User: Which surface of ribosomal protein L7Ae from Lutispora thermophila does this nanobody cover?

Target: MLGMAYKAGQVVTGEDTTRNAIRKNRVKLLIIAEDASDNTKKRFINSSVYYNVPYVICLTKIEMSRSLGQKIRSVAGIIDEGIAKYLMNLVENCV

Starting nanobody: QVQLQESGGGLVQPGGSLRLSCAASGRTSSTNDWSWFRQAPGKEREFVATALDYGDRIFYADSVQGRFTVSRDNAKNTVYLQMNSLKPEDTAVYYCAIANRGRGGYYSIYWGQGTQVTVSS

Computed backbone of the complex, before any changes:
């Protein structure tokens, strides 16, 4: 699902791109990798709280890259509300 | 659903100390991340500190590192911000925020009303 949503422009990734999307109120759910660095977690959690964006800490960077069909990534911003809601129902086992 | 009440603000001289409290009431889960932000006159709200439940991690803005300390009392649903060695540039309205993890596993964010801290001789 994430890979198809990414190709359809419904998921953003990459730290700068995702932060810009958060600031523009485009992100409906932020996913932060469990093994993201402390600086990455600090930066993105702060942005999420500031802009009132729901977030989860879930997936390793490898799992995220595999789902997106992309390079190793620490964060993914879900743009589509329906996809965000669906994913929230799947992440009950995340930390 | 969740209401936050900050307290402990006031007027203090440079070099002084204050302790802010933020008490949560209403429906809270056992998993919460707490944040402090502040907004000085004419400036944008800025990050001060976050206490994550995940891994019991605490992060501070560079400008307050070593001077401010966050602590939490889970039994009272309260977080504290101990502010030492206060400077005039710390003058701001201080806001508490909670990221409360709901049944869906994602965090919902709630803000308090703010408490004024003024550092002036």

Expert: It covers a helix running from about Asp38 to Tyr50, the neighboring strand at Tyr55 to Ile57, and the C-terminal stretch from Met88 to Val95. The nanobody's framework and CDR2 lie over the helix, while CDR3 follows the strand toward the C-terminus. Numbering is sequential along each chain, with no antibody scheme. All structures and outcomes here are computed predictions about the interface, not measurements.

User: With the starting nanobody as the template, what do Y54L and G104A do?

Expert: The variant ranks about the same, so the template stays. In CDR2, Tyr54 rests against the target's Ile57 and Val95, whereas leucine finds no lasting partner. Ala104 in CDR3 only grazes the C-terminal helix, much as glycine does. The tyrosine's contacts seem dispensable here.

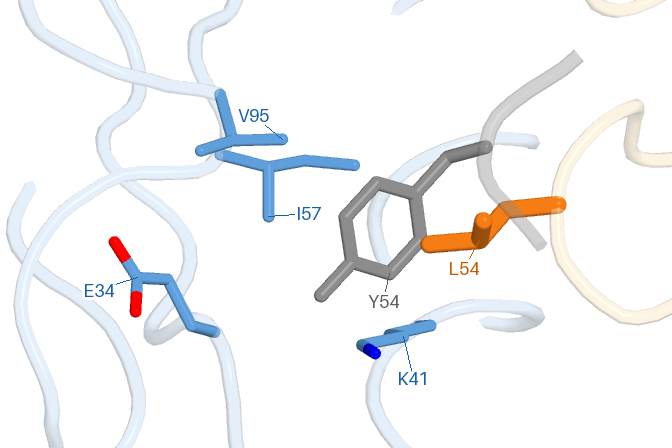
Y54L near the target's Ile57 and Val95, with the old side chain in gray, the new one in orange and target residues in blue. The close-ups each come from a single predicted structure, whose polar contacts are dashed; the text follows the consensus of the predictions, so the two can differ.

User: What about F59L with R101Y?

Expert: Predicted binding is weaker. Phe59 in CDR2 lies against the target's Asp38 and Lys42, and Arg101 in CDR3 touches Val95 and hydrogen-bonds to the Cys94 backbone. Neither replacement holds a contact, and the binder's Tyr54 loses Val95 too. Either mutation could be responsible.

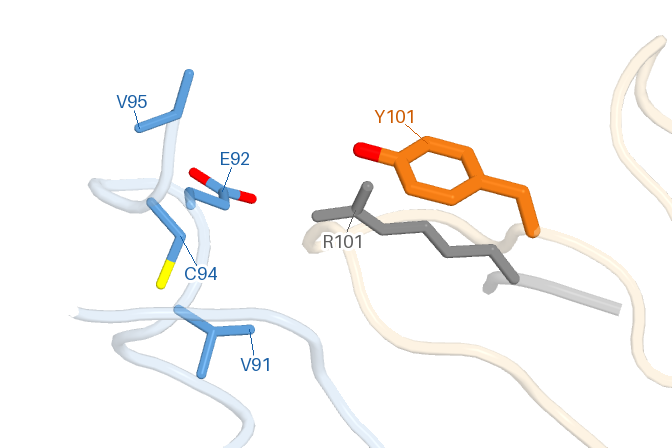
R101Y beside the target's Cys94 and Val95.

User: And D33N, R101Q, G105S and Y107F together?

Expert: Predicted affinity is essentially unchanged. Asn33 in CDR1 keeps the hydrogen bond to the target's Tyr55, and Phe107 in CDR3 keeps tyrosine's backbone pairing and packing with that residue. Gln101 gives up arginine's contacts, while Ser105 gains hydrogen bonds to the target backbone at Val91 and Glu92. Gains and losses may cancel.

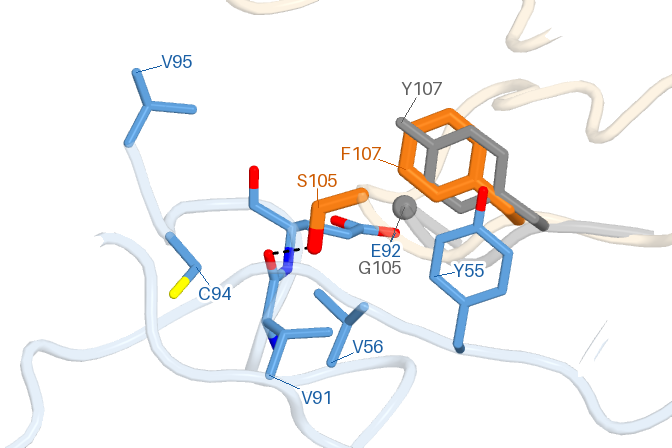
G105S and Y107F with the target's Tyr55, Val56, Val91 and Glu92.

User: How does Y54M with I109P compare?

Expert: It ranks level with the template. Met54 merely brushes the target's Ile57. In CDR3, Pro109 retains isoleucine's contacts with the target's Val49 and Asn52 and adds Val53, so a compact nonpolar ring appears to fit there.

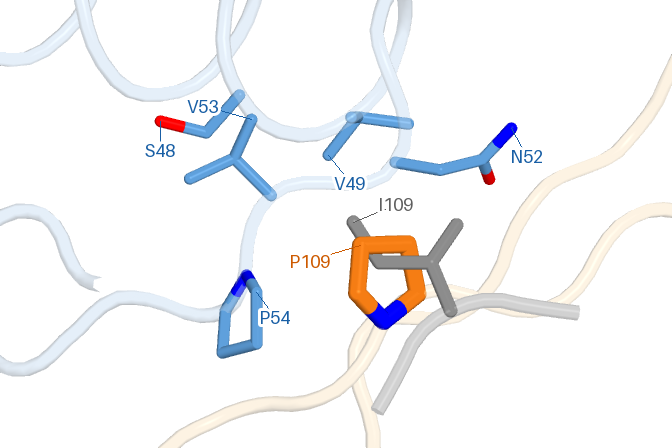
I109P next to the target's Val49, Asn52 and Val53.

User: What happens with L52G and Y54F?

Expert: This pair is computed to be unfavorable. Leu52 in CDR2 leans on the target's Ile45, and glycine has no side chain to do so. Phe54 also loses tyrosine's contacts. Since earlier variants tolerate changes at 54, the missing leucine is the likelier cause.

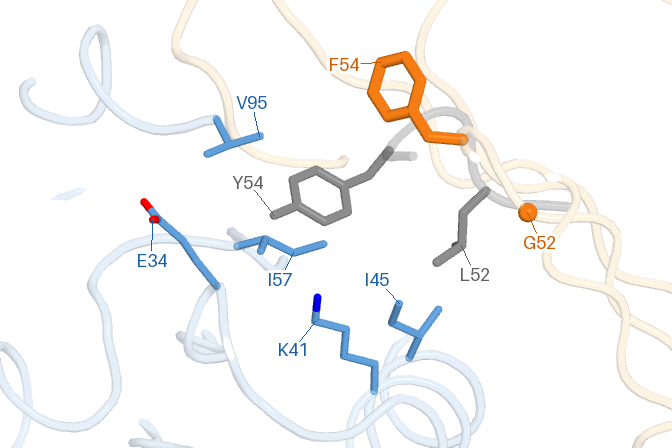
Y54F and L52G near the target's Ile45, Ile57 and Val95.

User: Suppose CDR3 takes R101M, G105F, Y107I and I109E.

Expert: The variant is far less likely to bind, by the model, and has no reliable placement on the target. The template uses these positions to reach the target's Val49, Tyr55 and Cys94. Added bulk at 105 or a charge beside Val49 might disrupt that, but the mutations cannot be separated.

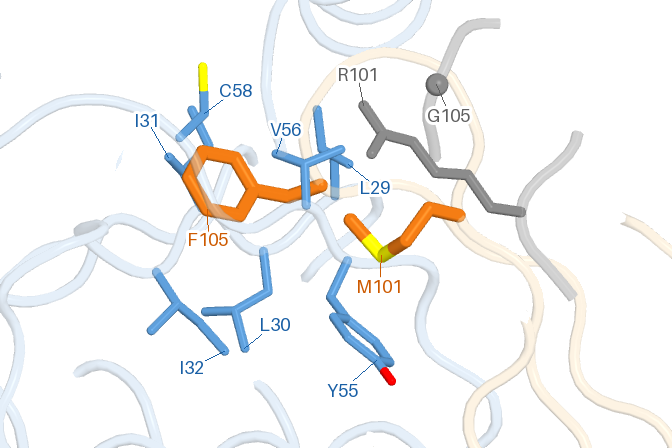
G105F and R101M, with the variant laid onto the template's pose, near the target's Leu29, Tyr55 and Val56.

User: What of R57K, R101E and Y107E?

Expert: Predicted affinity is much lower, and the binding pose is uncertain. In the template, Arg57 of CDR2 forms a salt bridge with the target's Asp38, which lysine could in principle keep. The glutamates are more suspect, reversing the charge at 101 and replacing a ring that lies against the target's Tyr55.

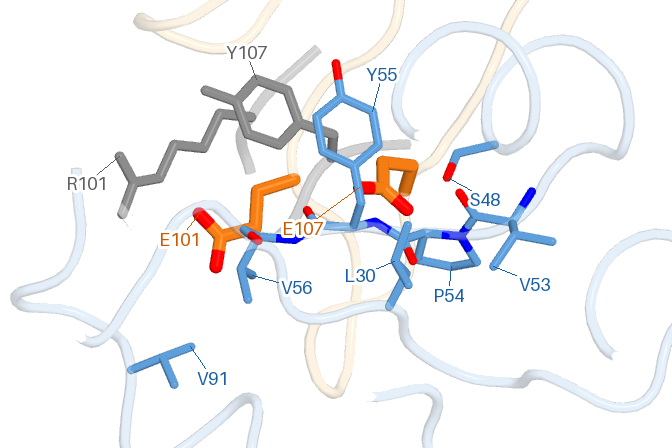
Y107E and R101E, overlaid on the template's pose, near the target's Pro54, Tyr55 and Val56.

User: What do Y54R and A99Q do?

Expert: Predicted binding is much stronger, and this variant becomes the template. Ala99 in CDR3 only touches the target's Tyr55, while glutamine also hydrogen-bonds to its backbone. Arg54 keeps the contact with Val95 but not Ile57. Nearby, the binder's Asp33 settles against Tyr55 and its Thr50 against Ile45. A closer overall fit may explain the gain, though neither mutation can be credited alone.

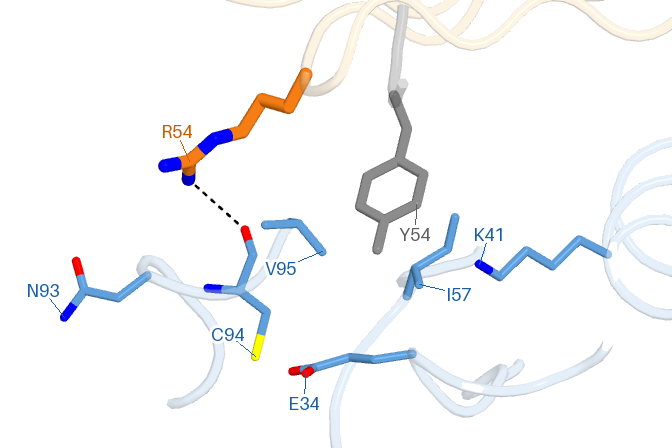
Y54R with the target's Glu34, Ile57, Cys94 and Val95.

User: On that template, how do Y107L and I109R fare?

Expert: They rank lower. Tyr107 now sits against the target's Val56 and Met88, and leucine trades Val56 for Pro54. Arg109 adds hydrogen bonds to Ser48 and the Val53 backbone but loses isoleucine's packing with Asn52 and Val53. The new bonds may not repay placing a charge on a largely nonpolar patch.

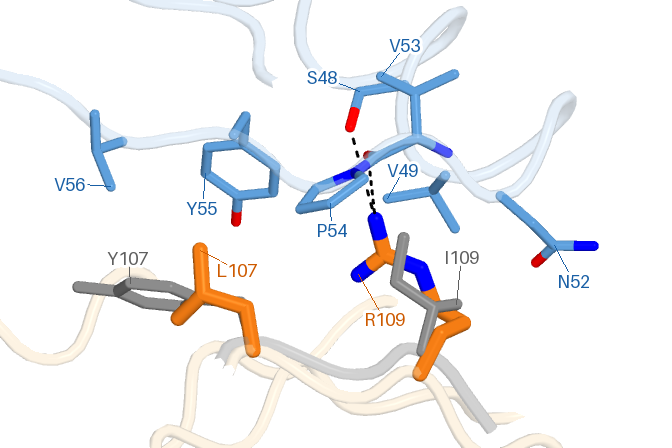
I109R and Y107L along the target's Ser48, Val49, Val53 and Pro54.

User: And T31N with N100D?

Expert: The ranking hardly moves, and neither is kept. Thr31 in CDR1 has no stable contact, and asparagine just skims the target's Glu92 and Cys94. Position 100 in CDR3 stays out of contact with either side chain, which may be why it tolerates the change.

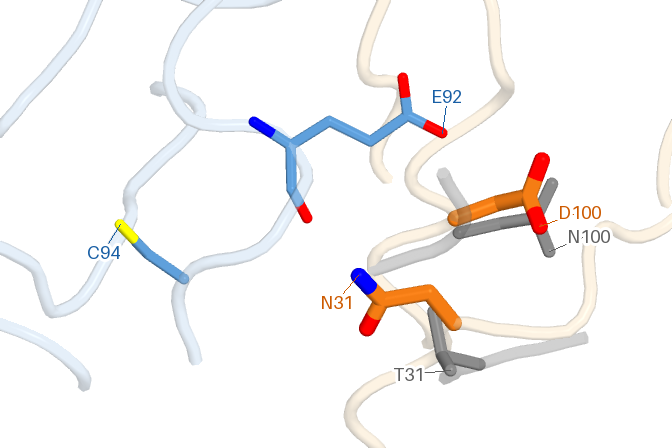
T31N and N100D near the target's Glu92 and Cys94.

User: What about L52P, F59L and R101G?

Expert: The combination is computed to be strongly unfavorable. Pro52 loses the target's Ile45, and Gly101 loses arginine's hydrogen bond, which in this template goes to the Met88 backbone. Leu59 keeps phenylalanine's contacts with Asp38, Lys41 and Lys42. That points toward the proline and glycine, which can also alter loop shape.

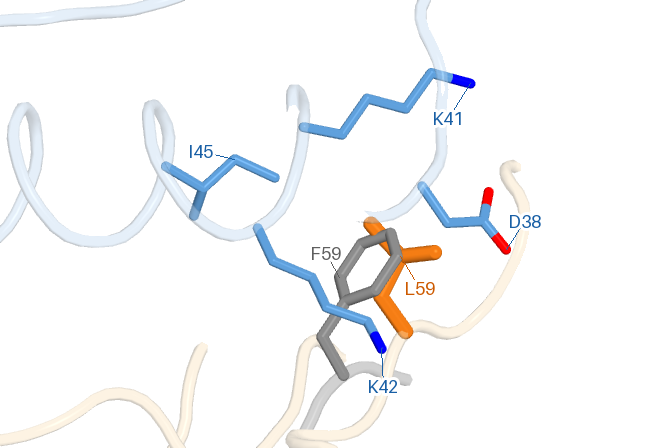
F59L against the target's Asp38, Lys41, Lys42 and Ile45.

User: How about R54K, R101K and I109V?

Expert: Predicted affinity drops. The shorter Val109 no longer reaches the target's Val53. Yet Lys54 adds a hydrogen bond to the Asn93 backbone, and Lys101 swaps the Met88 backbone for those of Tyr55 and Val95. Lost packing may matter, but the contacts do not clearly explain the decline.

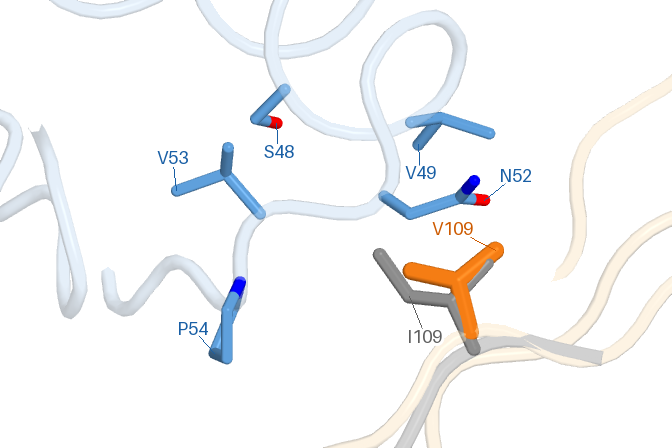
I109V beside the target's Val49, Asn52 and Val53.

User: What comes of L52Y and G105K?

Expert: By the model, this variant is less likely to bind. Tyr52 extends beyond the target's Ile45 to Ile57 and Val95, but the binder's Arg54 loses Val95, perhaps crowded out by the ring. Lys105 only grazes Asn89, offering little that glycine does not.

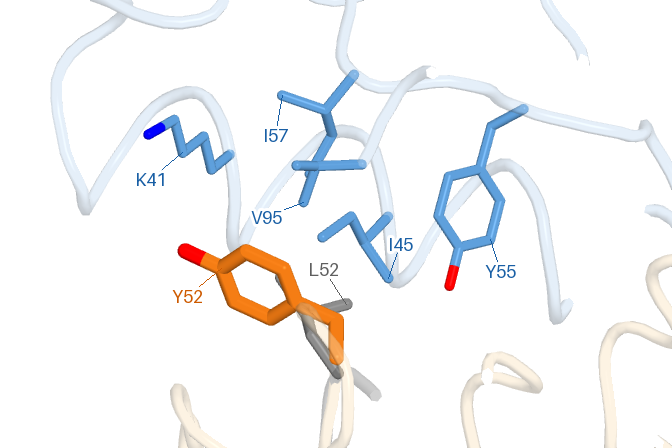
L52Y among the target's Ile45, Ile57 and Val95.

User: And T31N, I58T, Q99S and Y106N?

Expert: This set ranks higher and is carried forward as the template. Asn31 now touches the target's Val95 and hydrogen-bonds to its backbone. Ser99 stays against Tyr55 without glutamine's hydrogen bond, Asn106 gives up tyrosine's contact with Lys85, and position 58 in CDR2 remains out of contact.

CDR3 seems to resettle, with Arg101 bonding to the target's Tyr55 backbone, Gly104 bonding to Lys85 and Tyr107 reaching Leu29. T31N makes no clear difference alongside N100D, so its value may depend on context.

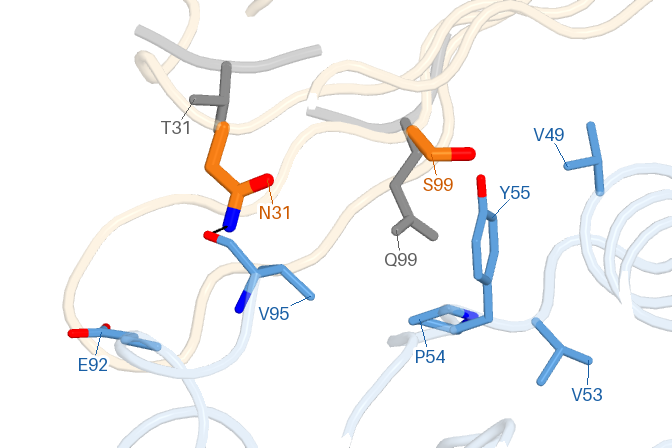
Q99S and T31N with the target's Tyr55, Glu92 and Val95.

User: What do D33Y, G102Y, Y107F and I109N do?

Expert: Predicted binding is far weaker, with no dependable pose. The template's Asp33 hydrogen-bonds to the target's Tyr55, Gly102 passes close to Glu92, and Ile109 covers Val49 and Val53. Bulky tyrosines and a polar asparagine may not suit those places. Phe107, tolerated earlier, also lacks the hydroxyl that probably now bonds to the Met88 backbone. No single cause stands out.

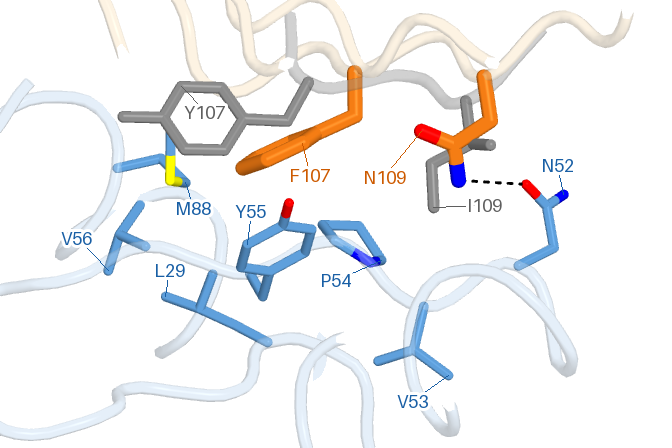
Y107F and I109N with the target's Leu29, Val53, Pro54 and Met88.

User: What about L52V with R101I?

Expert: That variant ranks lower. Leu52 now rests on the target's Ile57, which valine only brushes. Isoleucine's side chain cannot make arginine's hydrogen bond to the Tyr55 backbone. The binder's Gly104 also loses Lys85 and its Tyr107 loses Leu29, suggesting a looser CDR3.

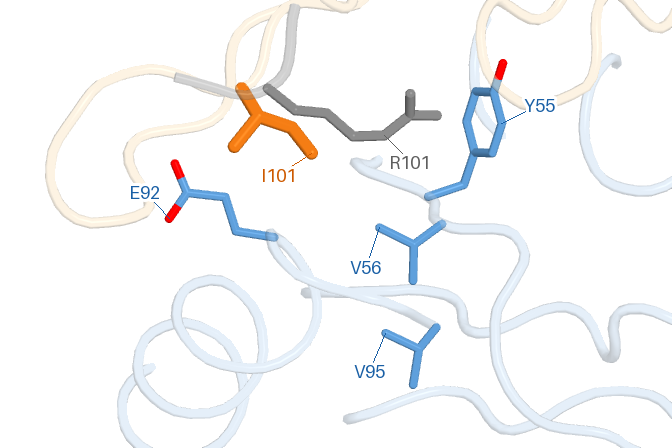
R101I near the target's Tyr55, Val56 and Val95.

User: And L52F, R101K and Y107L?

Expert: They are computed to be highly unfavorable, and the complex cannot be modelled with confidence. The template's Tyr107 fills a hydrophobic patch formed by the target's Leu29, Pro54, Val56 and Met88, which leucine may cover poorly. Lys101 and a ring at 52 also appear in earlier lower-ranked variants, so the blame may be shared.

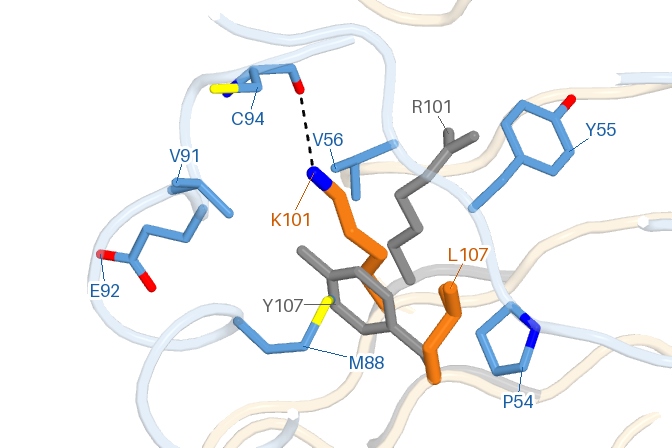
Y107L and R101K with the target's Pro54, Tyr55, Val56 and Met88.

User: How do L52V, G104R and Y107W fare?

Expert: Predicted affinity is higher, making this the template. Trp107 loses tyrosine's hydrogen bond but covers the same hydrophobic patch and extends to the target's Val91, plausibly thanks to its larger ring. Arg104 uses its backbone to bond to Asn89, where glycine reaches Lys85. The binder's Arg57 switches its salt bridge from Asp38 to Glu34, and its Arg54 bonds to the Asn93 backbone.

Val52 keeps the contact with Ile57, hinting that R101I is the costlier mutation in their earlier pairing. Still, none of these mutations is tested alone.

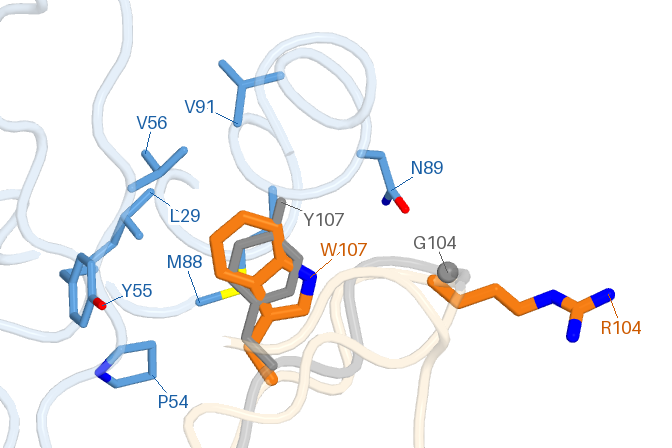
Y107W and G104R with the target's Leu29, Val56, Met88, Asn89 and Val91.

User: What happens with N31D and G105I?

Expert: The variant ranks far lower. Asp31 loses asparagine's contact with the target's Val95, and Ile105 loses glycine's backbone hydrogen bond to Asn89. CDR2 also lets go of Ile45, Ile57 and Asn93. A negative charge near the target's C-terminus may be repelled, or branched isoleucine may distort the loop.

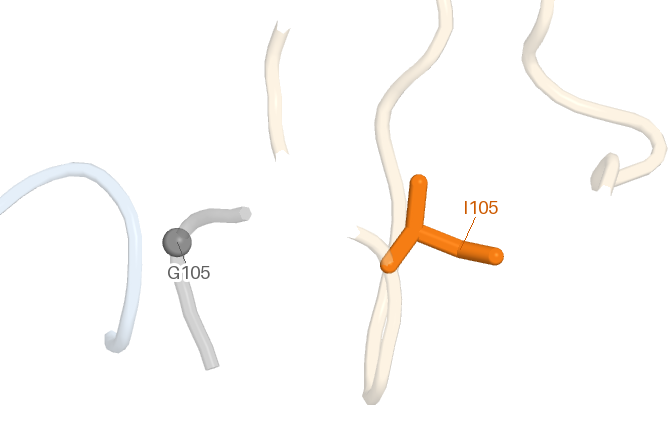
G105I, with the template laid onto the variant's pose and no target residue close enough to draw.

User: Which design is best overall?

Expert: The current template, whose predicted binding is far stronger than the starting nanobody's and whose interface is modelled with confidence. It carries T31N, L52V, Y54R, I58T, A99S, G104R, Y106N and Y107W.

Final nanobody: QVQLQESGGGLVQPGGSLRLSCAASGRTSSNNDWSWFRQAPGKEREFVATAVDRGDRTFYADSVQGRFTVSRDNAKNTVYLQMNSLKPEDTAVYYCAISNRGRRGNWSIYWGQGTQVTVSS

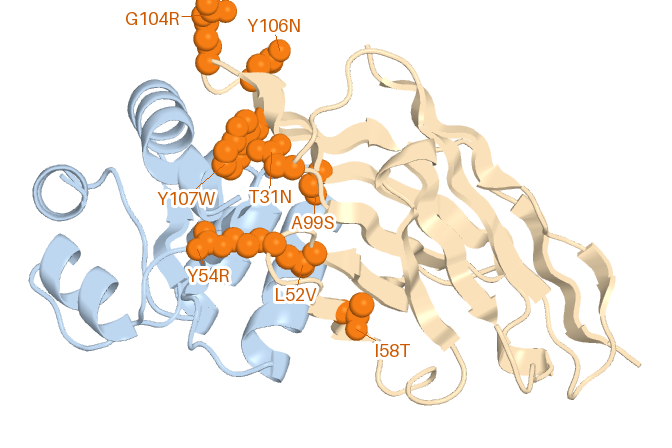
The whole final complex, with the target in pale blue, the binder in pale orange and side chains that differ from the start as orange spheres.

User: So what does this target want from a binder?

Expert: The predictions favor nonpolar coverage bordered by hydrogen bonds, many to the target's backbone. Because mutations come in groups, each preference is an inference.

They favor a large aromatic, best of all tryptophan, at binder position 107 over the target's Leu29, Pro54, Val56, Met88 and Val91. Isoleucine or proline suits 109, against Val49 and Val53, and leucine or valine suits 52, near Ile45 and Ile57. The binder's Phe37, Phe47, Phe59 and Trp111 cover the helix from Asp38 to Tyr50, though only Phe59 is varied.

Around the edge, the predictions favor arginine at 54 and 101 to reach target backbone, and at 57 to pair with Glu34 or Asp38. Aspartate or asparagine at 33 bonds to the target's Tyr55, asparagine at 31 meets Val95, and glycine or serine fits at 105.

They argue against bulk at 105, a nonaromatic residue at 107, a charged or polar one at 109, and glycine, proline or an aromatic at 52. Acidic residues at 31 or 101 also look risky.